# Reading mutations in a minibinder against a STAS/SEC14 protein

The surface this binder covers is a largely hydrophobic stretch of helices and adjoining loops, rich in leucine, methionine and aromatic side chains. It belongs to a STAS/SEC14 domain-containing protein from Bacillales. The binder has 71 residues in four helices.

Target sequence: MLTFIPSRDESTIAVEFSGTTTKEDAEKLEQYVKERFGENQEFNIFAKMHDVDGTTLMGMAYGMKFDAKRWSQFRKFAVVTDLKWLEAVTELGKFLPGLEARHFDKGEEEAAWAWLMD

Starting binder: QLLGAYFAQDEAAYRRLLPLFGRLVEPLLAPKEREVVRRVFRRALRERMTFDELVELFVRSAEEEDAAERQ

Backbone model:
Amino acid sequence: MLTFIPSRDESTIAVEFSGTTTKEDAEKLEQYVKERFGENQEFNIFAKMHDVDGTTLMGMAYGMKFDAKRWSQFRKFAVVTDLKWLEAVTELGKFLPGLEARHFDKGEEEAAWAWLMD
Amino acid sequence: QLLGAYFAQDEAAYRRLLPLFGRLVEPLLAPKEREVVRRVFRRALRERMTFDELVELFVRSAEEEDAAERQ
Repeated sequence: MLTFIPSRDESTIAVEFSGTTTKEDAEKLEQYVKERFGENQEFNIFAKMHDVDGTTLMGMAYGMKFDAKRWSQFRKFAVVTDLKWLEAVTELGKFLPGLEARHFDKGEEEAAWAWLMD
Repeated sequence: QLLGAYFAQDEAAYRRLLPLFGRLVEPLLAPKEREVVRRVFRRALRERMTFDELVELFVRSAEEEDAAERQ
């Protein structure tokens, strides 16, 4: 489930993922972005992930749809988690020029916010 | 969402990692839904789909699977 949490920056969407991600989660994220940033304003994402059980098929599909629709608006993605498999995916991304995504361990939220606001 | 954002930013990376992407996301899905992912990604590889085309096929396939389950 995706939950909005307080953000430290007007241009950053702060969210927490836990349990199972669904179509409803993707839809509420889409609505939030539409209201705050429209179709052209760039934004960052600060995502905390813990106790993630997975995603429904519809959740994955609509999440990818969100990514494809909004990709030109993304600036920086900070992911805070101790989930090992997600860390591995982020590490693969480091070999690609121009990537704006970074992984931070559970105790590194301050570093994540510093990077997002840089 | 994170995996999609990586692939959306770099088409060359998308093409190189597409065969692995399905294997990385399968554990996040229930066993019956994993075959849908395998089928979609195999077709995307075979037809050399863009990321946008892959997403559209995936959404449609997910919706069809959901409708079948609700019967």

Every structure and outcome here is a prediction model's judgment, with nothing measured in a laboratory. Each mutant is made from, and compared with, the parent sequence, meaning the best design so far. Residues are the binder's unless identified as the target's.

## 1. Leu54 and Ala62

The first mutant puts tryptophan in place of Leu54 and valine in place of Ala62, both in helix 4. Leu54 grazes target Met64, while Ala62 sits against target Leu57 and Met58.

The pair scores below the parent sequence, and the model cannot place it reliably. Either larger side chain might crowd the interface.

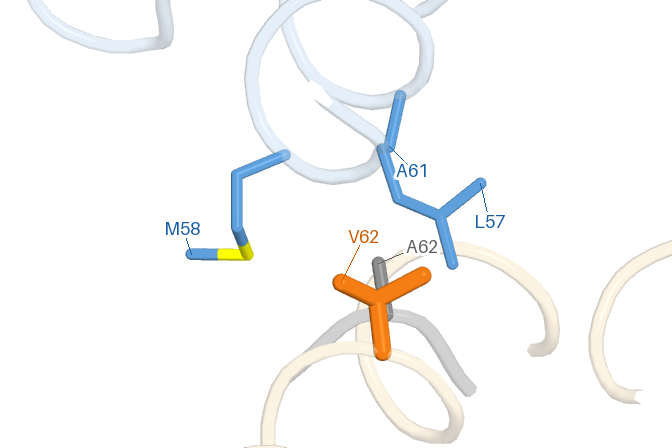
Valine (orange) in place of Ala62 (gray), with target Leu57, Met58 and Ala61 (blue). Throughout, dashed lines are the polar contacts of just the one model drawn; the text follows the consensus of the predictions, so the two can differ.

## 2. Tyr6 and Phe51

Asparagine goes in place of Tyr6 in helix 1, and tyrosine in place of Phe51 in helix 4. Tyr6 touches target Gly93, Leu99 and Ala101; Phe51 touches target Met64 and Ala68.

Predicted affinity is about the same. The binder shifts, and Asn6 hydrogen-bonds to the target's Trp71 and Pro97 backbone, perhaps compensating for the missing ring. Tyr51 keeps phenylalanine's partners.

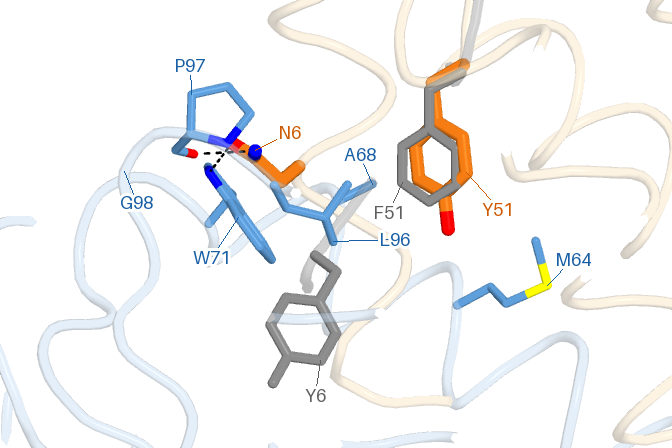
Asparagine in place of Tyr6 and tyrosine in place of Phe51, the old binder overlaid on the new pose, with target Met64, Ala68, Trp71 and Pro97.

## 3. Leu20

Isoleucine stands in place of Leu20, a helix 2 residue with no consistent target contact.

The mutant scores level with the parent sequence. Ile20 also stays clear of the target, which probably explains why this conservative exchange matters little.

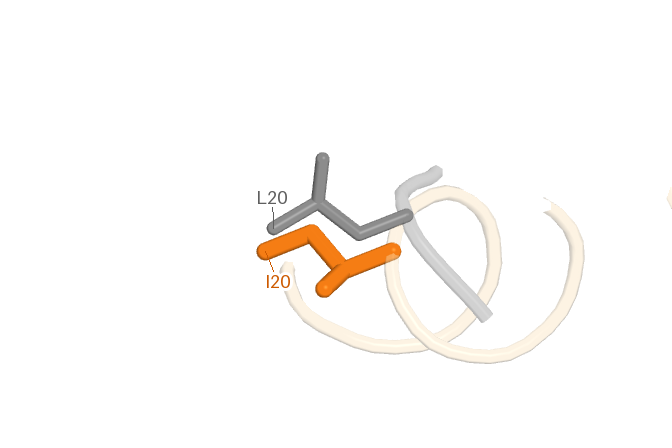
Isoleucine in place of Leu20, with no target residue near enough to draw.

## 4. Ala13 and Ala62

This mutant has lysine in place of Ala13, which meets target Leu96 from helix 2, and valine in place of Ala62, beside target Leu57 and Met58.

It is a poorer predicted binder, with no dependable placement. Sharing Val62 with mutant 1 suggests that a branched side chain fits badly here, although neither mutant isolates it.

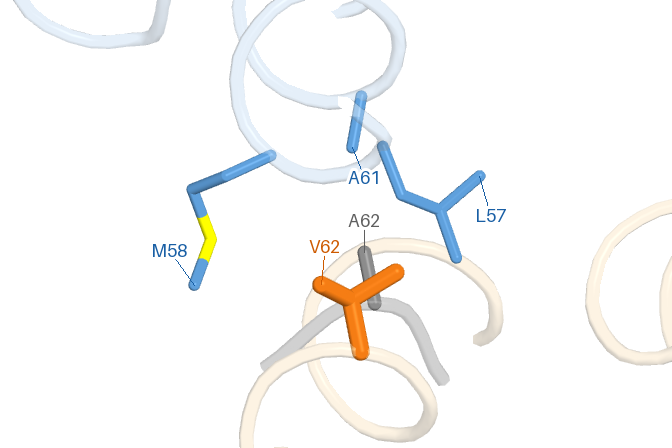
Valine in place of Ala62, near target Leu57, Met58 and Ala61.

## 5. Leu54

Methionine goes in place of Leu54, which only just reaches target Met64.

Predicted affinity holds steady, so the parent sequence stays. The flexible Met54 rests more fully on target Met64, but Leu29 loses touch with target Met60, possibly offsetting the gain.

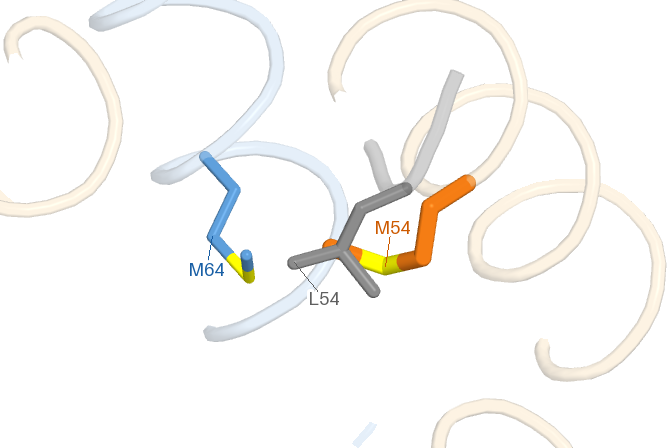
Methionine in place of Leu54, beside target Met64.

## 6. Gln1 and Leu2

The N-terminus receives serine in place of Gln1 and glycine in place of Leu2. Gln1 lies against target Gly63, and Leu2 against target Phe77 and Val79.

Together they are predicted to stabilize the complex, and both enter the parent sequence. In a shifted pose, Ser1 meets target Ala68 while Gly2 makes little contact. Leu3, Tyr6 and Leu24 gain the target's Trp71, Pro97 and Leu92, respectively. A less bulky terminus may let the helices settle, but neither mutation can be credited alone.

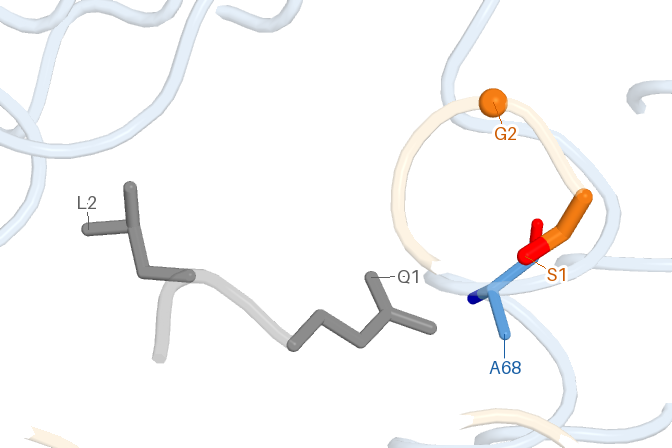
Serine in place of Gln1 and glycine in place of Leu2, the old binder overlaid on the new pose, with target Ala68.

## 7. Val25

Helix 2 takes isoleucine in place of Val25, which leans on target Met60.

The mutation is expected neither to help nor to hurt. Ile25 touches the same methionine, so its extra carbon apparently reaches nothing new.

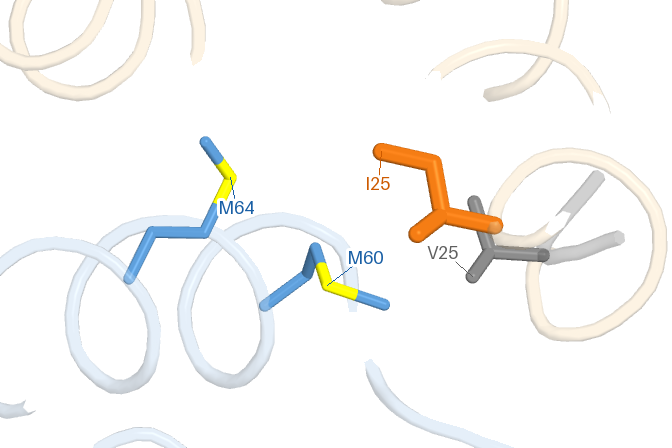
Isoleucine in place of Val25, with target Met60 and Met64.

## 8. Ser1 and Glu33

Tyrosine goes in place of Ser1, next to target Ala68, and phenylalanine in place of Glu33. From helix 3, Glu33 lies against target Leu57 and hydrogen-bonds to its backbone.

Predicted affinity is far lower, and no trustworthy pose emerges. Phenylalanine cannot make that hydrogen bond, and tyrosine returns bulk to the terminus; either could contribute.

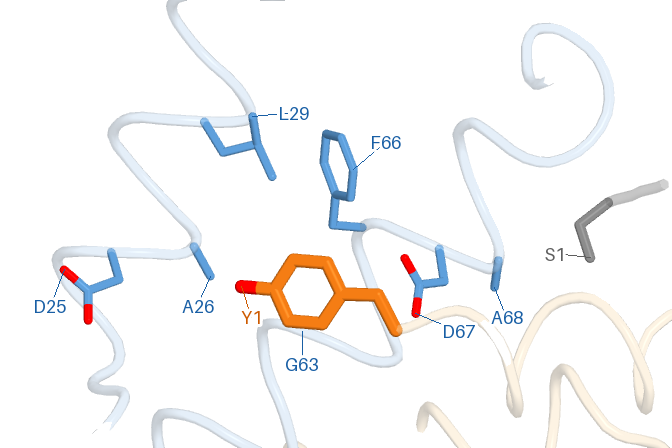
Tyrosine in place of Ser1, the mutant overlaid on the earlier pose, with target residues including Gly63, Phe66, Asp67 and Ala68.

## 9. Val37

Leucine stands in place of Val37, a helix 3 residue that brushes target Leu57 and Met60.

This is a better predicted binder and becomes the parent sequence. Leu37 now packs against target Met60. Its longer hydrophobic side chain probably fills a gap that valine leaves open.

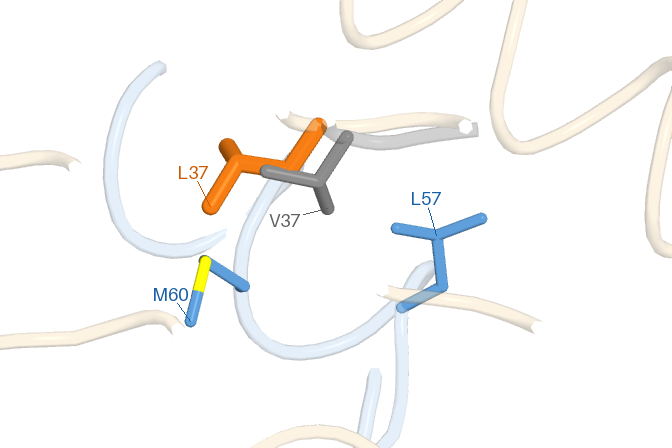
Leucine in place of Val37, with target Leu57 and Met60.

## 10. Arg16 and Glu33

Glutamate goes in place of Arg16, which meets target Phe95 from helix 2, and isoleucine in place of Glu33, the hydrogen-bond partner of target Leu57.

The mutant scores far below the parent sequence. Glu16 makes no lasting contact, while Ile33 touches target Thr55, Thr56 and Leu57 without the hydrogen bond. Leu28 also loses its backbone hydrogen bond to target Thr55. The new packing seemingly cannot repay these losses, though each mutation's share is unknown.

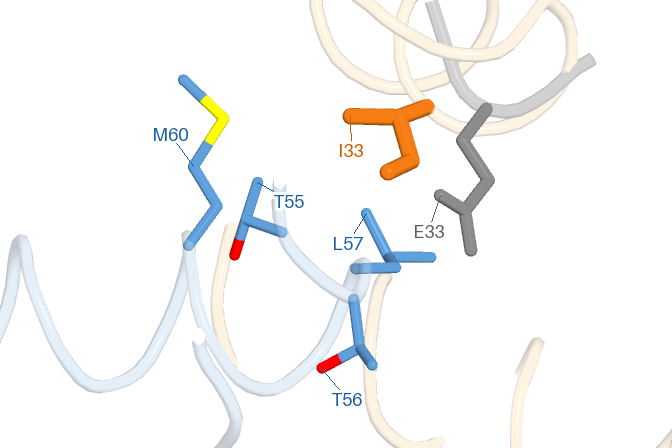
Isoleucine in place of Glu33, with target Thr55, Thr56, Leu57 and Met60.

## 11. Leu29

The loop after helix 2 receives aspartate in place of Leu29, which nestles among target Thr55, Leu57 and Met60.

The mutation is predicted to destabilize the complex greatly. Asp29 only skims the target, Val25 leaves target Met60, and Pro27 picks up a backbone hydrogen bond to target Thr55. Burying a charge in this hydrophobic patch is likely costly enough to rearrange the loop.

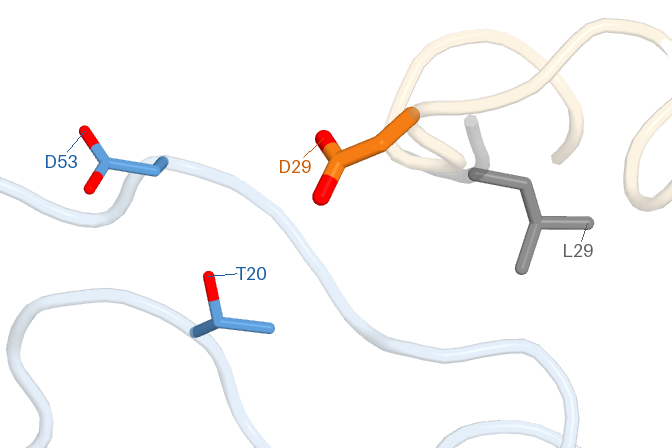
Aspartate in place of Leu29, the old binder overlaid on the new pose, with target Thr20 and Asp53.

## 12. Leu3 and Phe21

This mutant carries tyrosine in place of Leu3 in helix 1 and valine in place of Phe21 in helix 2. The old residues touch the target's Trp71 and Leu92, respectively.

The combination is expected to hurt. Tyr3 contacts target Ala68 and Trp71, but Val21 hardly reaches target Leu92. Losing the large ring is a plausible cause, though it is not tested separately.

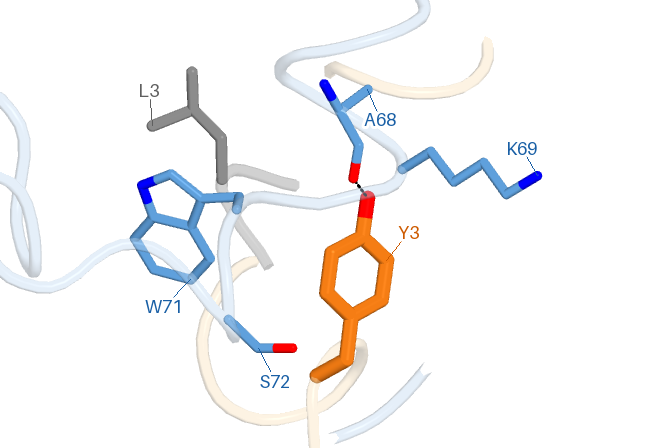
Tyrosine in place of Leu3, the old binder overlaid on the new pose, with target Ala68, Lys69, Trp71 and Ser72.

## 13. Leu20 and Leu54

Isoleucine in place of Leu20 is combined with methionine in place of Leu54. In the current parent sequence, these leucines graze the target's Glu91 and Met64, respectively.

Predicted affinity is essentially unchanged. Ile20 settles on target Phe95 and Met54 on target Met64, a reminder that closer contact need not improve a prediction.

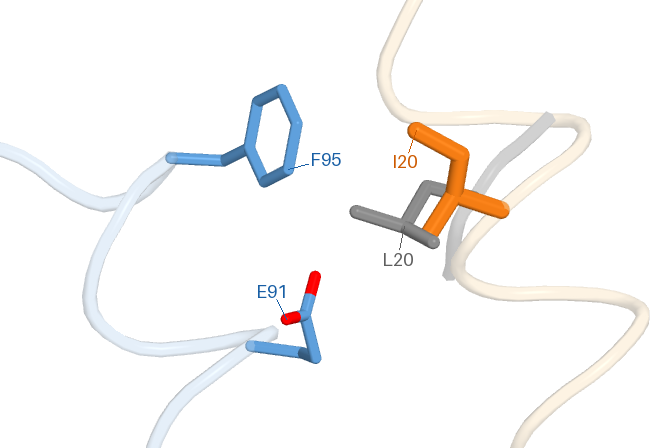
Isoleucine in place of Leu20, with target Glu91 and Phe95.

## 14. Leu17

Asparagine goes in place of Leu17, which lies against target Phe95 from helix 2.

The mutant is a comparable predicted binder, even though Asn17 gives up that contact. This part of the interface probably bears little of the load.

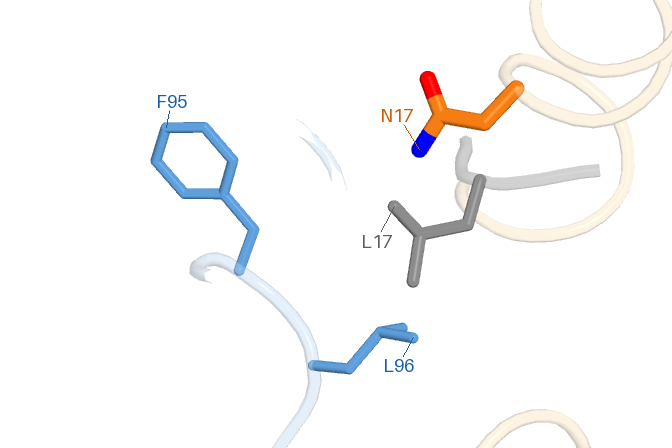
Asparagine in place of Leu17, with target Phe95 and Leu96.

## 15. Val25 and Leu54

Methionine goes in place of both Val25, which touches target Met60, and Leu54, which brushes target Met64.

Predicted affinity is higher, and both mutations join the parent sequence. Met25 reaches target Leu92 and Met54 rests on target Met64. Phe21 gains target Met60, and Arg23 forms a salt bridge with target Glu87. Since Met54 makes little difference in mutants 5 and 13, the long reach of Met25 may be what matters, but the two could act together.

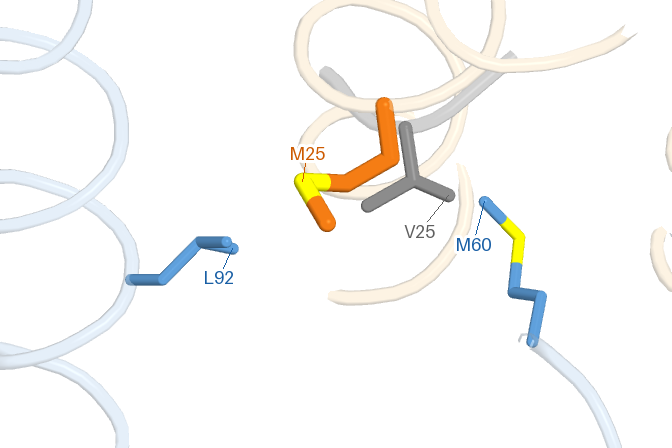
Methionine in place of Val25, with target Met60 and Leu92.

## 16. Glu33

Leucine stands in place of Glu33, which contacts target Leu57 and bonds to its backbone.

The mutant scores below the parent sequence. Leu33 has only a glancing contact with target Leu57. In line with mutants 8 and 10, a polar side chain seems to suit this stretch of backbone better than a hydrophobic one. The hydrogen bond may not be the whole reason, since mutants 2 and 3 keep glutamate and lose the bond without penalty.

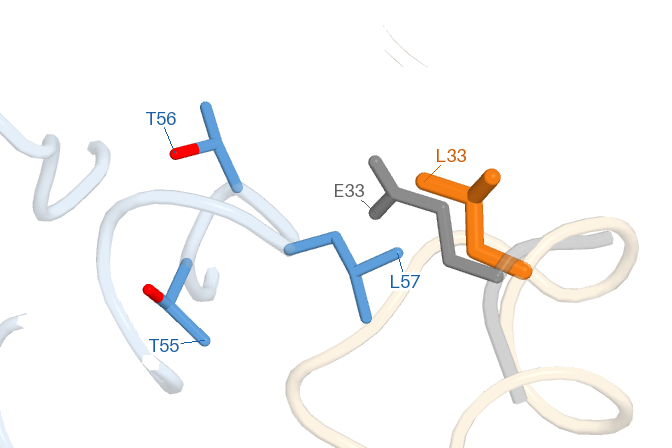
Leucine in place of Glu33, with target Thr55, Thr56 and Leu57.

## 17. Leu20 and Ala62

Serine goes in place of Leu20, which now touches target Glu91, Leu92 and Phe95, and tyrosine in place of Ala62, against target Leu57 and Met58.

The result is a much poorer predicted binder whose position is uncertain. A larger residue at 62 again accompanies a decline, suggesting crowding, although removing the hydrophobic Leu20 may also count.

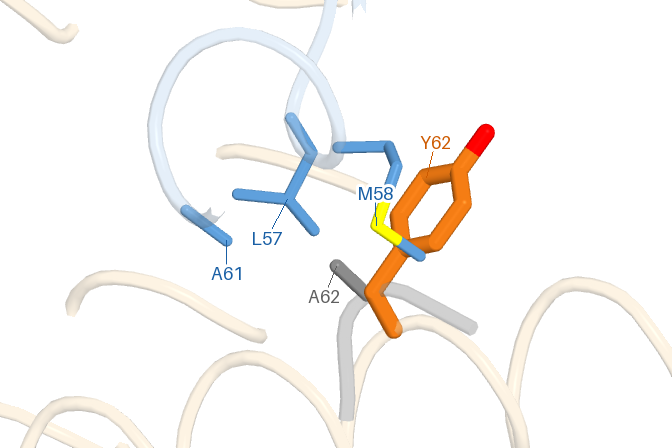
Tyrosine in place of Ala62, with target Leu57, Met58 and Ala61.

## 18. Leu37 and Phe58

This mutant has phenylalanine in place of Leu37, beside target Met60, and leucine in place of Phe58, whose ring spans target Leu57, Met60, Ala61 and Met64 from helix 4.

The exchange is predicted to destabilize the complex. Phe37 still meets target Met60, but Leu58 retains only target Ala61. A ring at 37 apparently cannot replace the broad coverage of one at 58, though the effects are not separated.

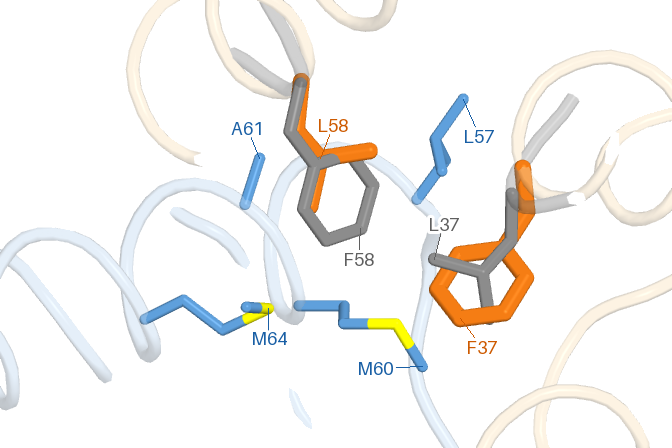
Leucine in place of Phe58 and phenylalanine in place of Leu37, with target Leu57, Met60, Ala61 and Met64.

## 19. Leu28 and Glu65

Methionine goes in place of Leu28 in helix 2, and phenylalanine in place of Glu65 in helix 4. Leu28 touches target Gly54, Thr55 and Trp85, with a backbone hydrogen bond to that threonine; Glu65 touches target Leu57.

The mutant scores on a par with the parent sequence and is not kept. Both new residues preserve these contacts, and a bond between backbones presumably tolerates a similar side chain.

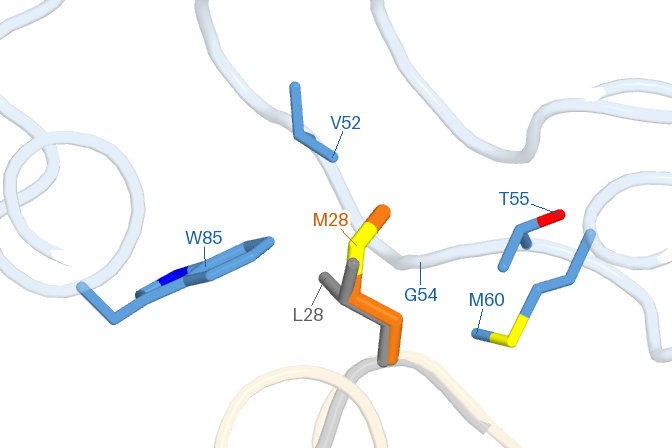
Methionine in place of Leu28, with target Gly54, Thr55, Met60 and Trp85.

## What this target wants from a binder

Mutant 15 is the best design overall, scoring far above the start with a confidently modelled interface. It carries Ser1, Gly2, Met25, Leu37 and Met54.

Final binder: SGLGAYFAQDEAAYRRLLPLFGRLMEPLLAPKEREVLRRVFRRALRERMTFDEMVELFVRSAEEEDAAERQ

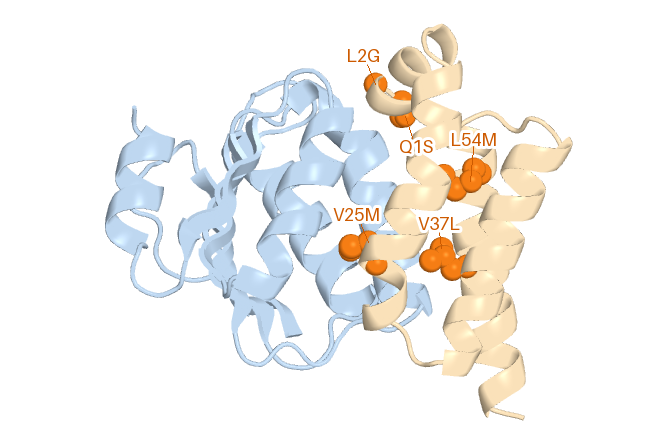
The final complex, with the target pale blue, the binder pale orange and side chains that differ from the start as orange spheres.

The predictions favor hydrophobic coverage of the target's Leu57, Met60 and Met64, supplied by leucines at binder positions 29 and 37 and an aromatic ring at 58. Single mutations support the two leucines. Paired mutations give less direct support to Phe58, Phe21, methionines at 25 and 54, and small residues at the N-terminus. Beside this patch, the favored designs keep Glu33 near the backbone of target Leu57 and pair the backbone of residue 28 with target Thr55.

The predictions disfavor aspartate at 29, hydrophobic replacements at 33 and, probably, residues larger than alanine at 62 or loss of the rings at 21 and 58. Positions 6, 17, 28, 51 and 65 appear more forgiving, at least of the substitutions tried.